# Side-chain changes in an antibody Fv against a bacterial cupin

The starting design is an antibody Fv set against a bacterial cupin type-2 domain-containing protein. VL lies along a short target helix, while VH covers the following loop and strand and reaches a second loop nearby.

Target: MSDSNWKVFVVDALRSQLDGAPVEYQEFLKVLALSCGIYHLAAGSTDMQSPHDEDEVYHVLSGRARMRLGDEERDVTPGTLLYVGATTDHSFFEIEEDMTLLVFFTGTAG

Starting design: VH: QVQLQQSDAELVKPGASVKISCKASGYRFTRQSMHWAKQKPEQGLEWIGYIYPGNGDTKYNEKFKGKATLTADKSSSTAYMQLNSLTSEDSAVYFCKRNSFDHWGQGTTLTVSS VL: DIQMTQSPASLSVSVGETVTITCRASENVGIYLAWYQQKQGKSPQLLVYAASFLADGVPSRFSGSGSGTQYSLKINSLQSEDFGSYYCQHSVKGKITFGGGTRLEIK

Computed backbone of the complex, before any changes:
């Protein structure tokens, strides 16, 4: 129907589609070069990630937790941006407040 | 190219059980909840519940507790709904749905007939 | 639980007319309100999320509005492919309830 090369999203509107599951990822954009989603992690939940082939960027919108990045650990709070290269072990842990993040993945090279 | 492929229509006798499947592809099955809904002919939609395949957590509409059991098999990317103690009131089309935008299975028709 | 009252239950209209369907919630649902279209024999499809945002690929003749407890879906210049059923849905506090539906039929 629409053939435009641009789309506009409002983050608060996208959050309306979260159904309240303790761990939830909602992809809202997928194109050749990248995909984007909203990631939700309730306080006390487990982030069950495995290394994967995409580079990714997280943008922490709300919440408080720690992040494992390879062999290092860091506190994360709202406003934190995290780049994680492909195949790097990473996960959120010690989730003290409900986390909501934007996540951007690289796509397959064309 | 997200796809949710549901199992074929079922014709069953009252009192039996049935297990409906929903095979997911085109996304990471363990990252998103799978919802189920019921639609009787010429009636509206009823939400049954969801399962989060990553850890097996479920939530049910109170109306369907004891009637429906939701499970998932991560290795086959397949969600299941078992319906027990079937009566004619269970005759309906059942849909699975990913919680992200606008991805529904094609529906599975269940007919409970004596 | 939050009850959703959708009206009208059915509506007979001609191509080119403008249609408004309403959904009333028993409690404030804020932006947690979506609209779905279901054509005969098909799965539902998302039209509107967050009360007023069109889902990808939905024609601009559709629009959603409302807040609090009262919401509307408007279809301008109705097309032949628009006949079918329409449902509102809330998802407040992780609970999902659909409205009773509106069947839109050709006059």

Numbering is sequential along each chain, with no antibody scheme. Binder residues carry VH or VL; unlabelled residues are the target's. All structures and binding effects here are computed predictions, not measurements.

VL Tyr49 and VL Phe53 rest on the helix around Ala13, and VH Phe101 meets Gln17 and Phe28. VH Ser33 and VH His35 hydrogen-bond to Asp19. Salt bridges join VH Arg28 to Glu54 and VL Asp56 to Lys7. Each candidate is built on the best design so far, called the reference, and compared with it.

## VL F53K

VL Phe53, in CDR-L2, lies against Val10 and Ala13. Here's what F53K does to this binder: it sharply lowers predicted affinity. No reliable pose emerges, but a charged lysine is probably poor cover for these nonpolar side chains.

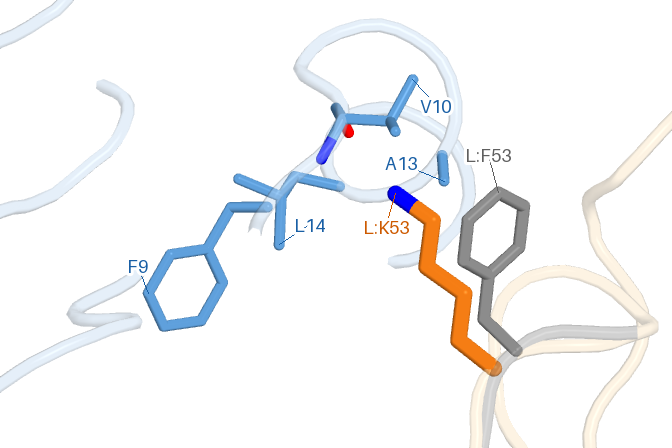
VL F53K overlaid on the earlier pose, with the old side chain gray, the new one orange, and target residues including Val10 and Ala13 blue. Each close-up shows one of several predicted models, with close polar atoms joined by dashes; the text counts only contacts that most of the models share.

## VL I31T

VL Ile31, in CDR-L1, touches Ser16. The predicted effect of I31T on binding, judged against the reference, is neutral. Threonine hydrogen-bonds to Ser16, apparently an even trade for the lost packing.

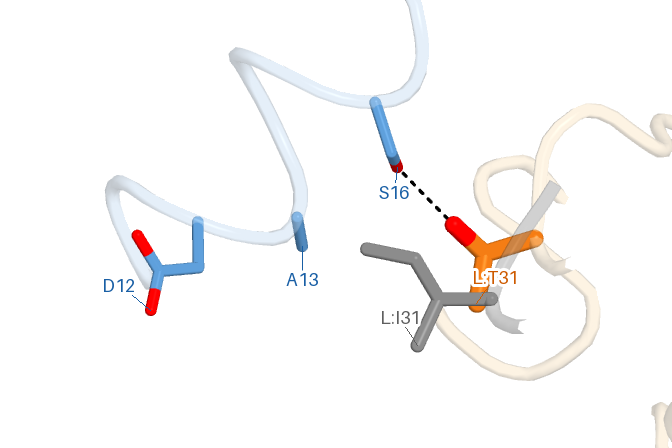
VL I31T with Asp12, Ala13 and Ser16.

## VH S33P

VH Ser33, in CDR-H1, offers its hydroxyl to Asp19. With S33P, the modelled complex seems far more loosely bound and has no dependable pose. Beyond removing the hydroxyl, proline restricts the backbone, which may distort the loop.

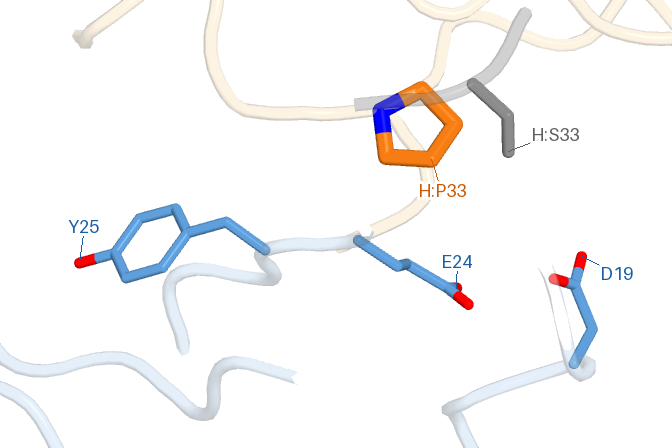
VH S33P with Asp19, Glu24 and Tyr25.

## VH R31D + VL Y49H + VL S91T

VH Arg31 bonds backbone to backbone with Tyr25, the framework residue VL Tyr49 covers Ala13 and Gln17, and VL Ser91 grazes Ser16. After these changes, the binder is expected to show a large loss in affinity. The pose is uncertain. Added negative charge near an acidic surface could contribute, as could thinner helix coverage, but neither is isolated.

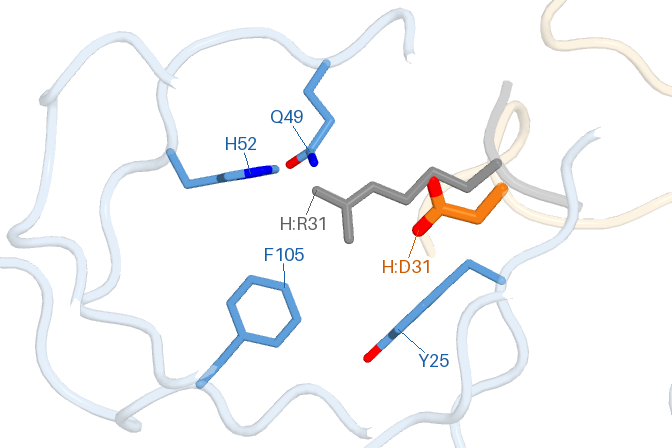
VH R31D with Tyr25, Gln49, His52 and Phe105.

## VH Y50F + VH Y52F + VH G54L

In CDR-H2, VH Tyr50 leans on Ala21, VH Tyr52 contacts Val23 and hydrogen-bonds to its backbone, and VH Gly54 just reaches Met48. On this prediction, the combination would make binding weaker. Without a trustworthy pose, the missing hydroxyls and the new leucine's bulk all remain suspects.

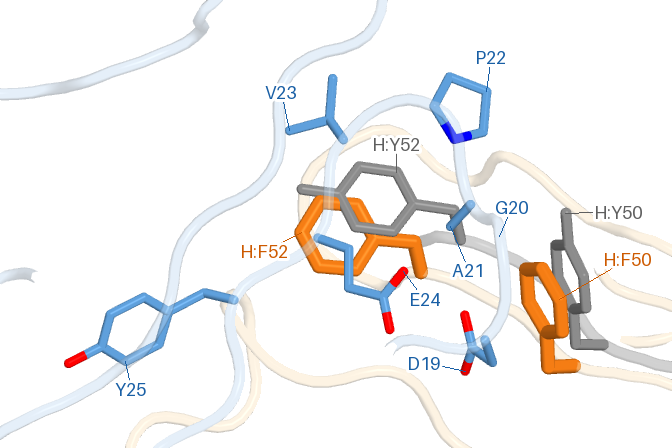
VH Y50F + VH Y52F beside the stretch from Asp19 to Tyr25.

## VH G26L + VL F53L + VL G94R

VH Gly26 skims Lys30, VL Phe53 covers Val10 and Ala13, and VL Gly94 brushes Asp19 and Gly20. Here's what this set does: it lowers predicted affinity. No clear pose explains why. Replacing glycines may strain the loops, or leucine may cover the helix less well.

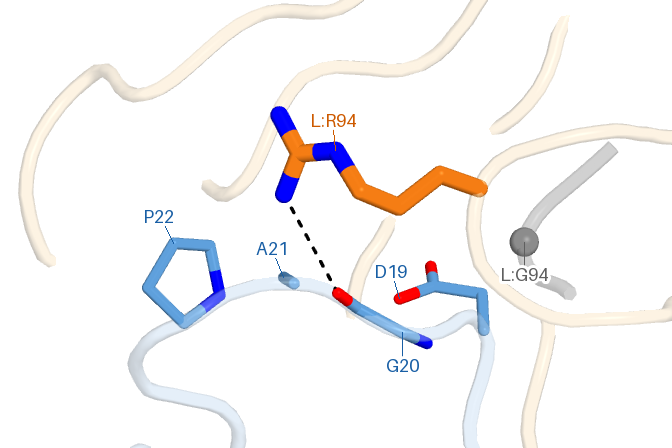
VL G94R with Asp19, Gly20, Ala21 and Pro22.

## VH S33G

This change removes the VH Ser33 side chain, a partner of Asp19. Its computed effect on binding is a reduction. The pose is unresolved, though glycine plausibly loosens the loop while offering nothing in place of the hydrogen bond.

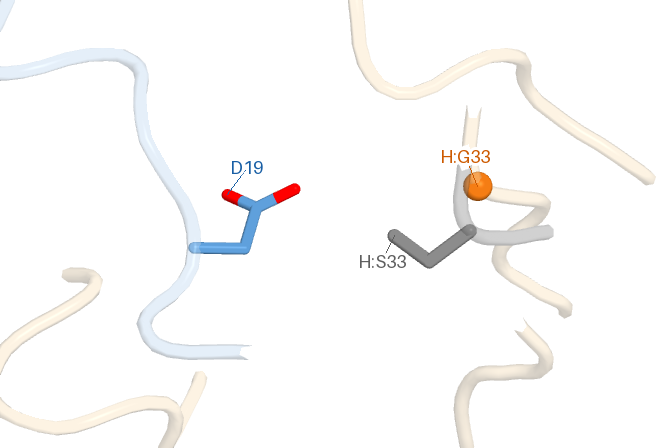
VH S33G with Asp19.

## VH N55F

VH Asn55, in CDR-H2, has only a glancing contact with Met48. With N55F, the modelled complex seems just as tightly bound. Phenylalanine settles on Val23 in a shifted pose, while VH Tyr52 loses its packing there, so gains and losses may cancel. The starting design is still the reference.

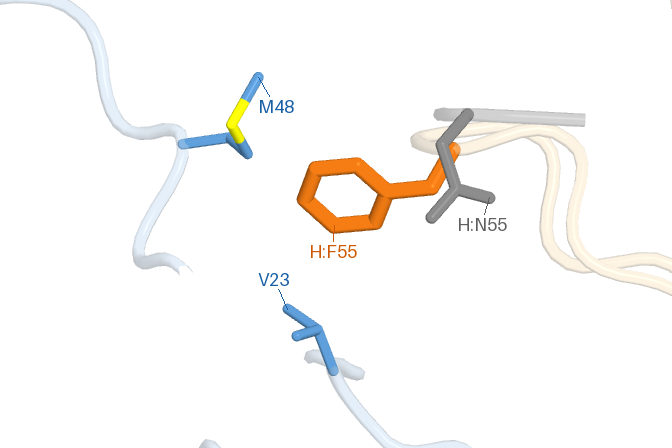
VH N55F with Val23 and Met48, the old binder overlaid on the new pose.

## VH R31N

VH Arg31, in CDR-H1, holds Tyr25 through a backbone hydrogen bond. After R31N, the binder is predicted to gain affinity, and this candidate becomes the reference.

The pose shifts. Asparagine sits against Tyr25 and Glu27, bonding to Glu27 through both backbone and side chain. VH Arg28 gains a salt bridge to Glu27 and a hydrogen bond to Ser35, although it also nears the like-charged Lys30. This network apparently outweighs packing lost elsewhere.

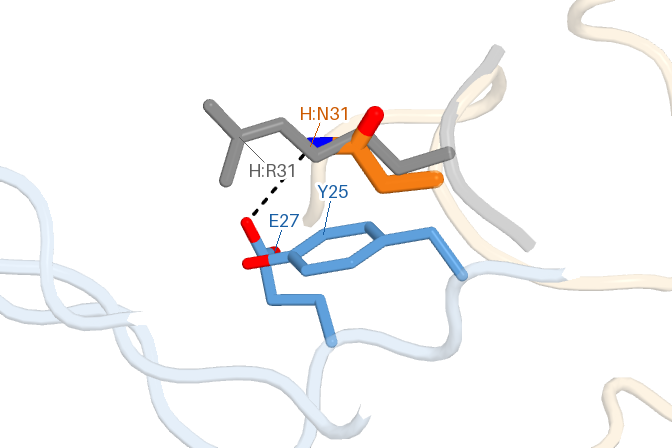
VH R31N with Tyr25 and Glu27, the old binder overlaid on the new pose.

## VL D56N

VL Asp56, in CDR-L2, pairs with Lys7. On this prediction, D56N would weaken binding. Asparagine still touches Lys7 but cannot form the salt bridge. Since its size is nearly the same, charge is the likely issue, though VH Arg28 also loses its Glu27 and Ser35 bonds.

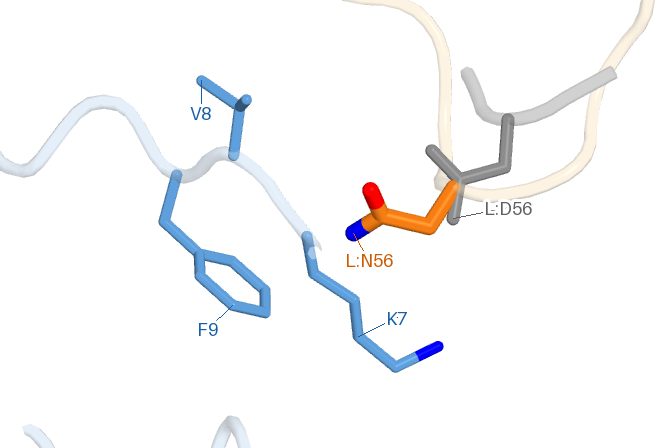
VL D56N with Lys7, Val8 and Phe9.

## VL S91G

VL Ser91, in CDR-L3, now lightly touches Ser16 and Leu18. What S91G does is lower the predicted affinity. Glycine makes no lasting contact, and VH Arg28 and VH Tyr52 lose interactions too. A side chain here may help keep the whole Fv seated.

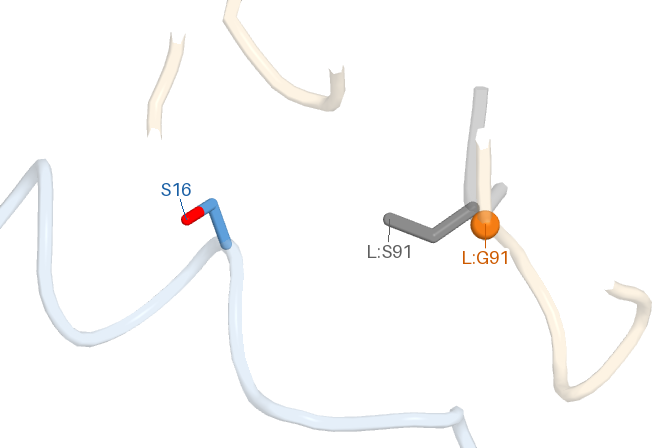
VL S91G with Ser16.

## VH S33L

In this reference, VH Ser33 hydrogen-bonds to Asp19 and Gln26. The computed effect of S33L on binding is neutral, so serine stays. Leucine only brushes Ala21 and Val23, while a shift in pose takes VH Arg28 from Glu27 to His52 and Glu56. Those contacts may offset the lost hydrogen bonds.

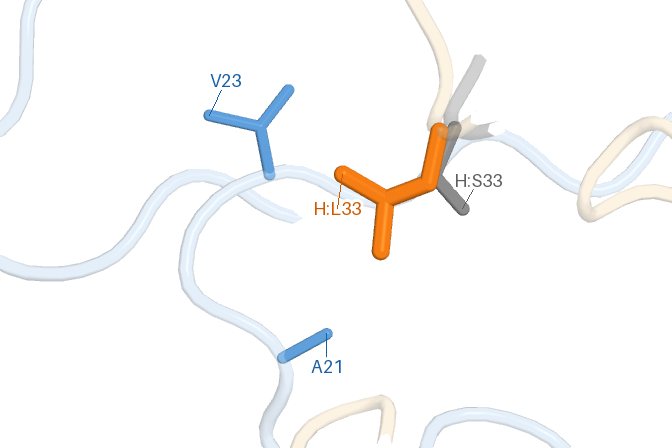
VH S33L with Ala21 and Val23, the old binder overlaid on the new pose.

## VH Y52L + VH G54Y + VL S91K

VH Tyr52 now rests on Tyr25 and bonds to its backbone, VH Gly54 has no consistent partner, and VL Ser91 grazes Ser16 and Leu18. With these changes, the modelled complex seems much more tightly bound, and all three enter the reference.

In a shifted pose, VH Leu52 meets Val23 and VH Tyr54 lies on Met48. VL Lys91 reaches Gln17 and Asp19, hydrogen-bonding to the Gln17 backbone. Nonpolar packing and a positive charge near Asp19 both make chemical sense, but the credit belongs to the set.

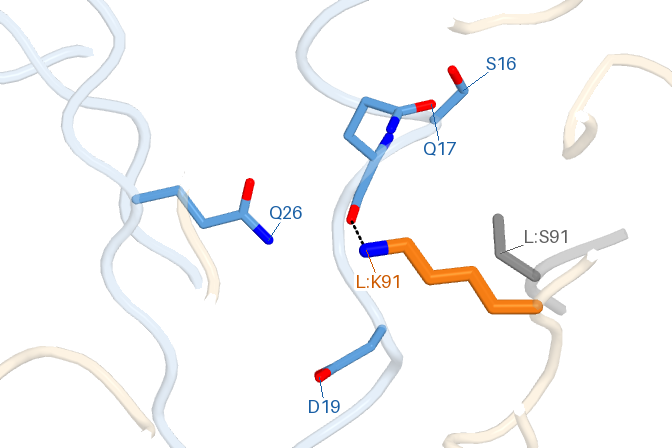
VL S91K with Ser16, Gln17, Asp19 and Gln26.

## VH Y54R

VH Tyr54 lies against Met48. After Y54R, the binder is expected to lose affinity relative to the reference. Arginine merely skims Tyr25, the pose moves, and VH Tyr50 leaves Ala21. Methionine probably suits an aromatic face better than a flexible, charged side chain.

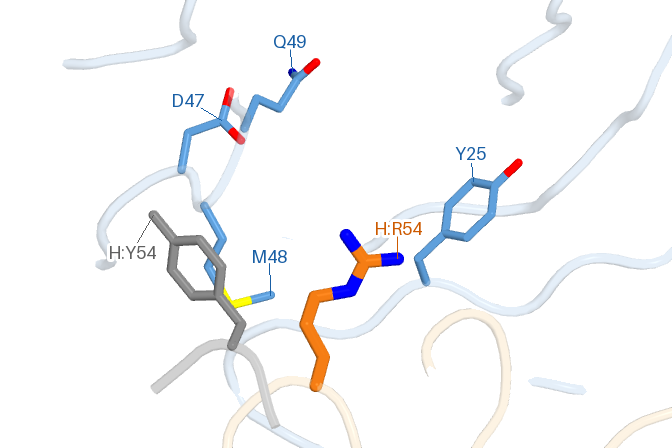
VH Y54R with Tyr25, Asp47, Met48 and Gln49.

## VH S33L on the current reference

VH Ser33 has no persistent target contact in the current pose. On this prediction, S33L would make binding stronger, and it is carried forward. Leucine fits against Asp19, Ala21 and Glu24. The same change is neutral on the earlier reference; the likely difference is that it now adds packing without sacrificing hydrogen bonds.

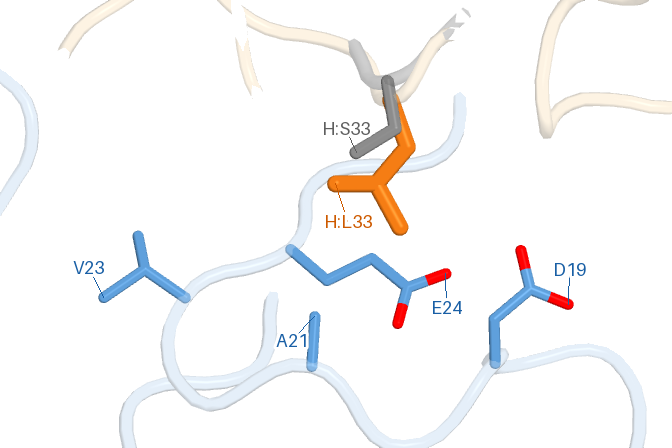
VH S33L with Asp19, Ala21, Val23 and Glu24.

## VH R28H + VH N31R + VH F101L

VH Arg28 engages His52 and Glu54, VH Asn31 now touches Met48, and VH Phe101, in CDR-H3, contacts Leu14, Gln17 and Phe28. Here's what the combination does: it leaves predicted affinity about unchanged, and the reference stands.

VH His28 hydrogen-bonds to Glu54 in place of the salt bridge, and VH Leu101 keeps only Gln17. VH Arg31 may compensate by lying against Tyr25 and Phe105 and bonding to His52.

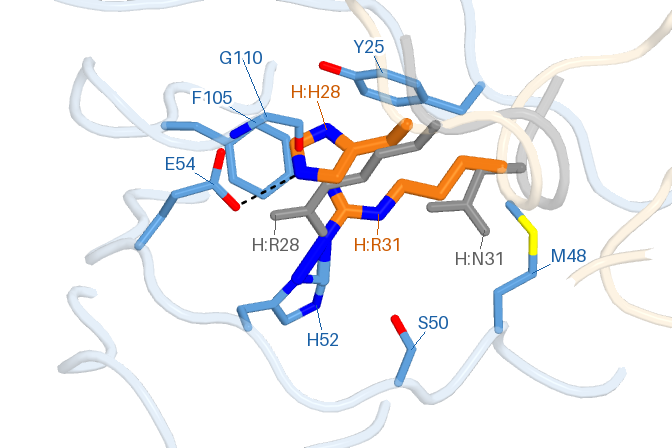
VH N31R + VH R28H with Tyr25, Met48, His52, Glu54 and Phe105.

## VH Y50S

VH Tyr50 leans on Ala21. The predicted effect of Y50S on binding is a large reduction. Serine makes no stable contact, VH Leu33 loses Ala21, and VH Leu52 loses Val23. The ring probably braces its neighbours as well as touching the target.

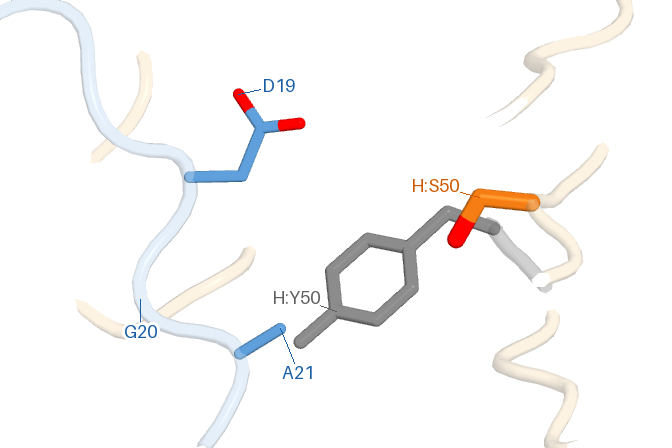
VH Y50S with Asp19, Gly20 and Ala21.

## VH L33N + VH Y54L + VL Y32N

VH Leu33 contacts Asp19, Ala21 and Glu24. VH Tyr54 covers Met48 and Gln49 and bonds to the Gln49 backbone, while VL Tyr32 rests on Ser16. With these changes, the modelled complex seems far more loosely bound.

VH Asn33 hydrogen-bonds to Asp19, but VH Leu54 retains only Met48 and VL Asn32 scarcely reaches Ser16. The new bond apparently cannot repay the combined loss of packing.

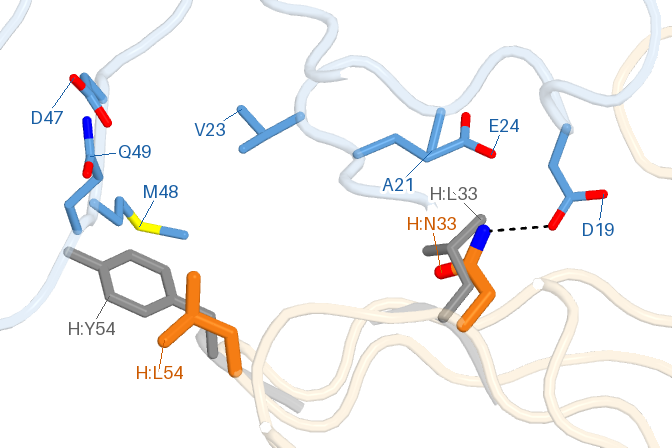
VH L33N + VH Y54L with Asp19, Ala21, Glu24, Met48 and Gln49.

## The final design

The best design carries VH R31N + VH S33L + VH Y52L + VH G54Y + VL S91K. It is predicted to bind far better than the start, with a confidently modelled interface.

Final design: VH: QVQLQQSDAELVKPGASVKISCKASGYRFTNQLMHWAKQKPEQGLEWIGYILPYNGDTKYNEKFKGKATLTADKSSSTAYMQLNSLTSEDSAVYFCKRNSFDHWGQGTTLTVSS VL: DIQMTQSPASLSVSVGETVTITCRASENVGIYLAWYQQKQGKSPQLLVYAASFLADGVPSRFSGSGSGTQYSLKINSLQSEDFGSYYCQHKVKGKITFGGGTRLEIK

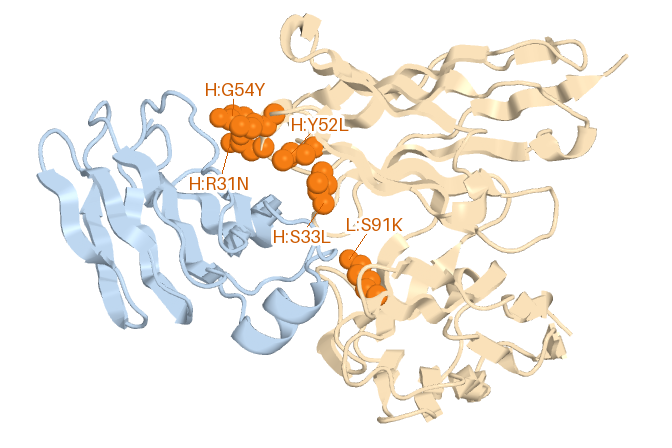
The final complex, with the target pale blue, the binder pale orange, and side chains that differ from the start as orange spheres.

## What this target wants

The predictions favor hydrophobic and aromatic packing across Ala21, Val23 and Met48, supplied by VH Leu33, VH Tyr50, VH Leu52 and VH Tyr54. Single changes support all of these except VH Leu52, and the benefit of VH Leu33 depends on its surroundings. Along the helix, they favor keeping VL Phe53 over Val10 and Ala13. VL Tyr32, VL Tyr49 and VH Phe101 add aromatic cover there, though none is tested alone.

Around that packing, the favored design matches charges: VL Asp56 with Lys7, VL Lys91 with Asp19, VH Arg28 with Glu54, and VH Arg98 with Glu27. VH His35, VH Asn99 and VH Ser100 supply hydrogen bonds. Asparagine at VH 31 helps in the starting context, although its partners change as the pose moves.

The predictions argue against lysine at VL 53, arginine at VH 54, a small side chain at VH 50, and removing the charge at VL 56. They also disfavor proline or glycine at VH 33 and glycine at VL 91.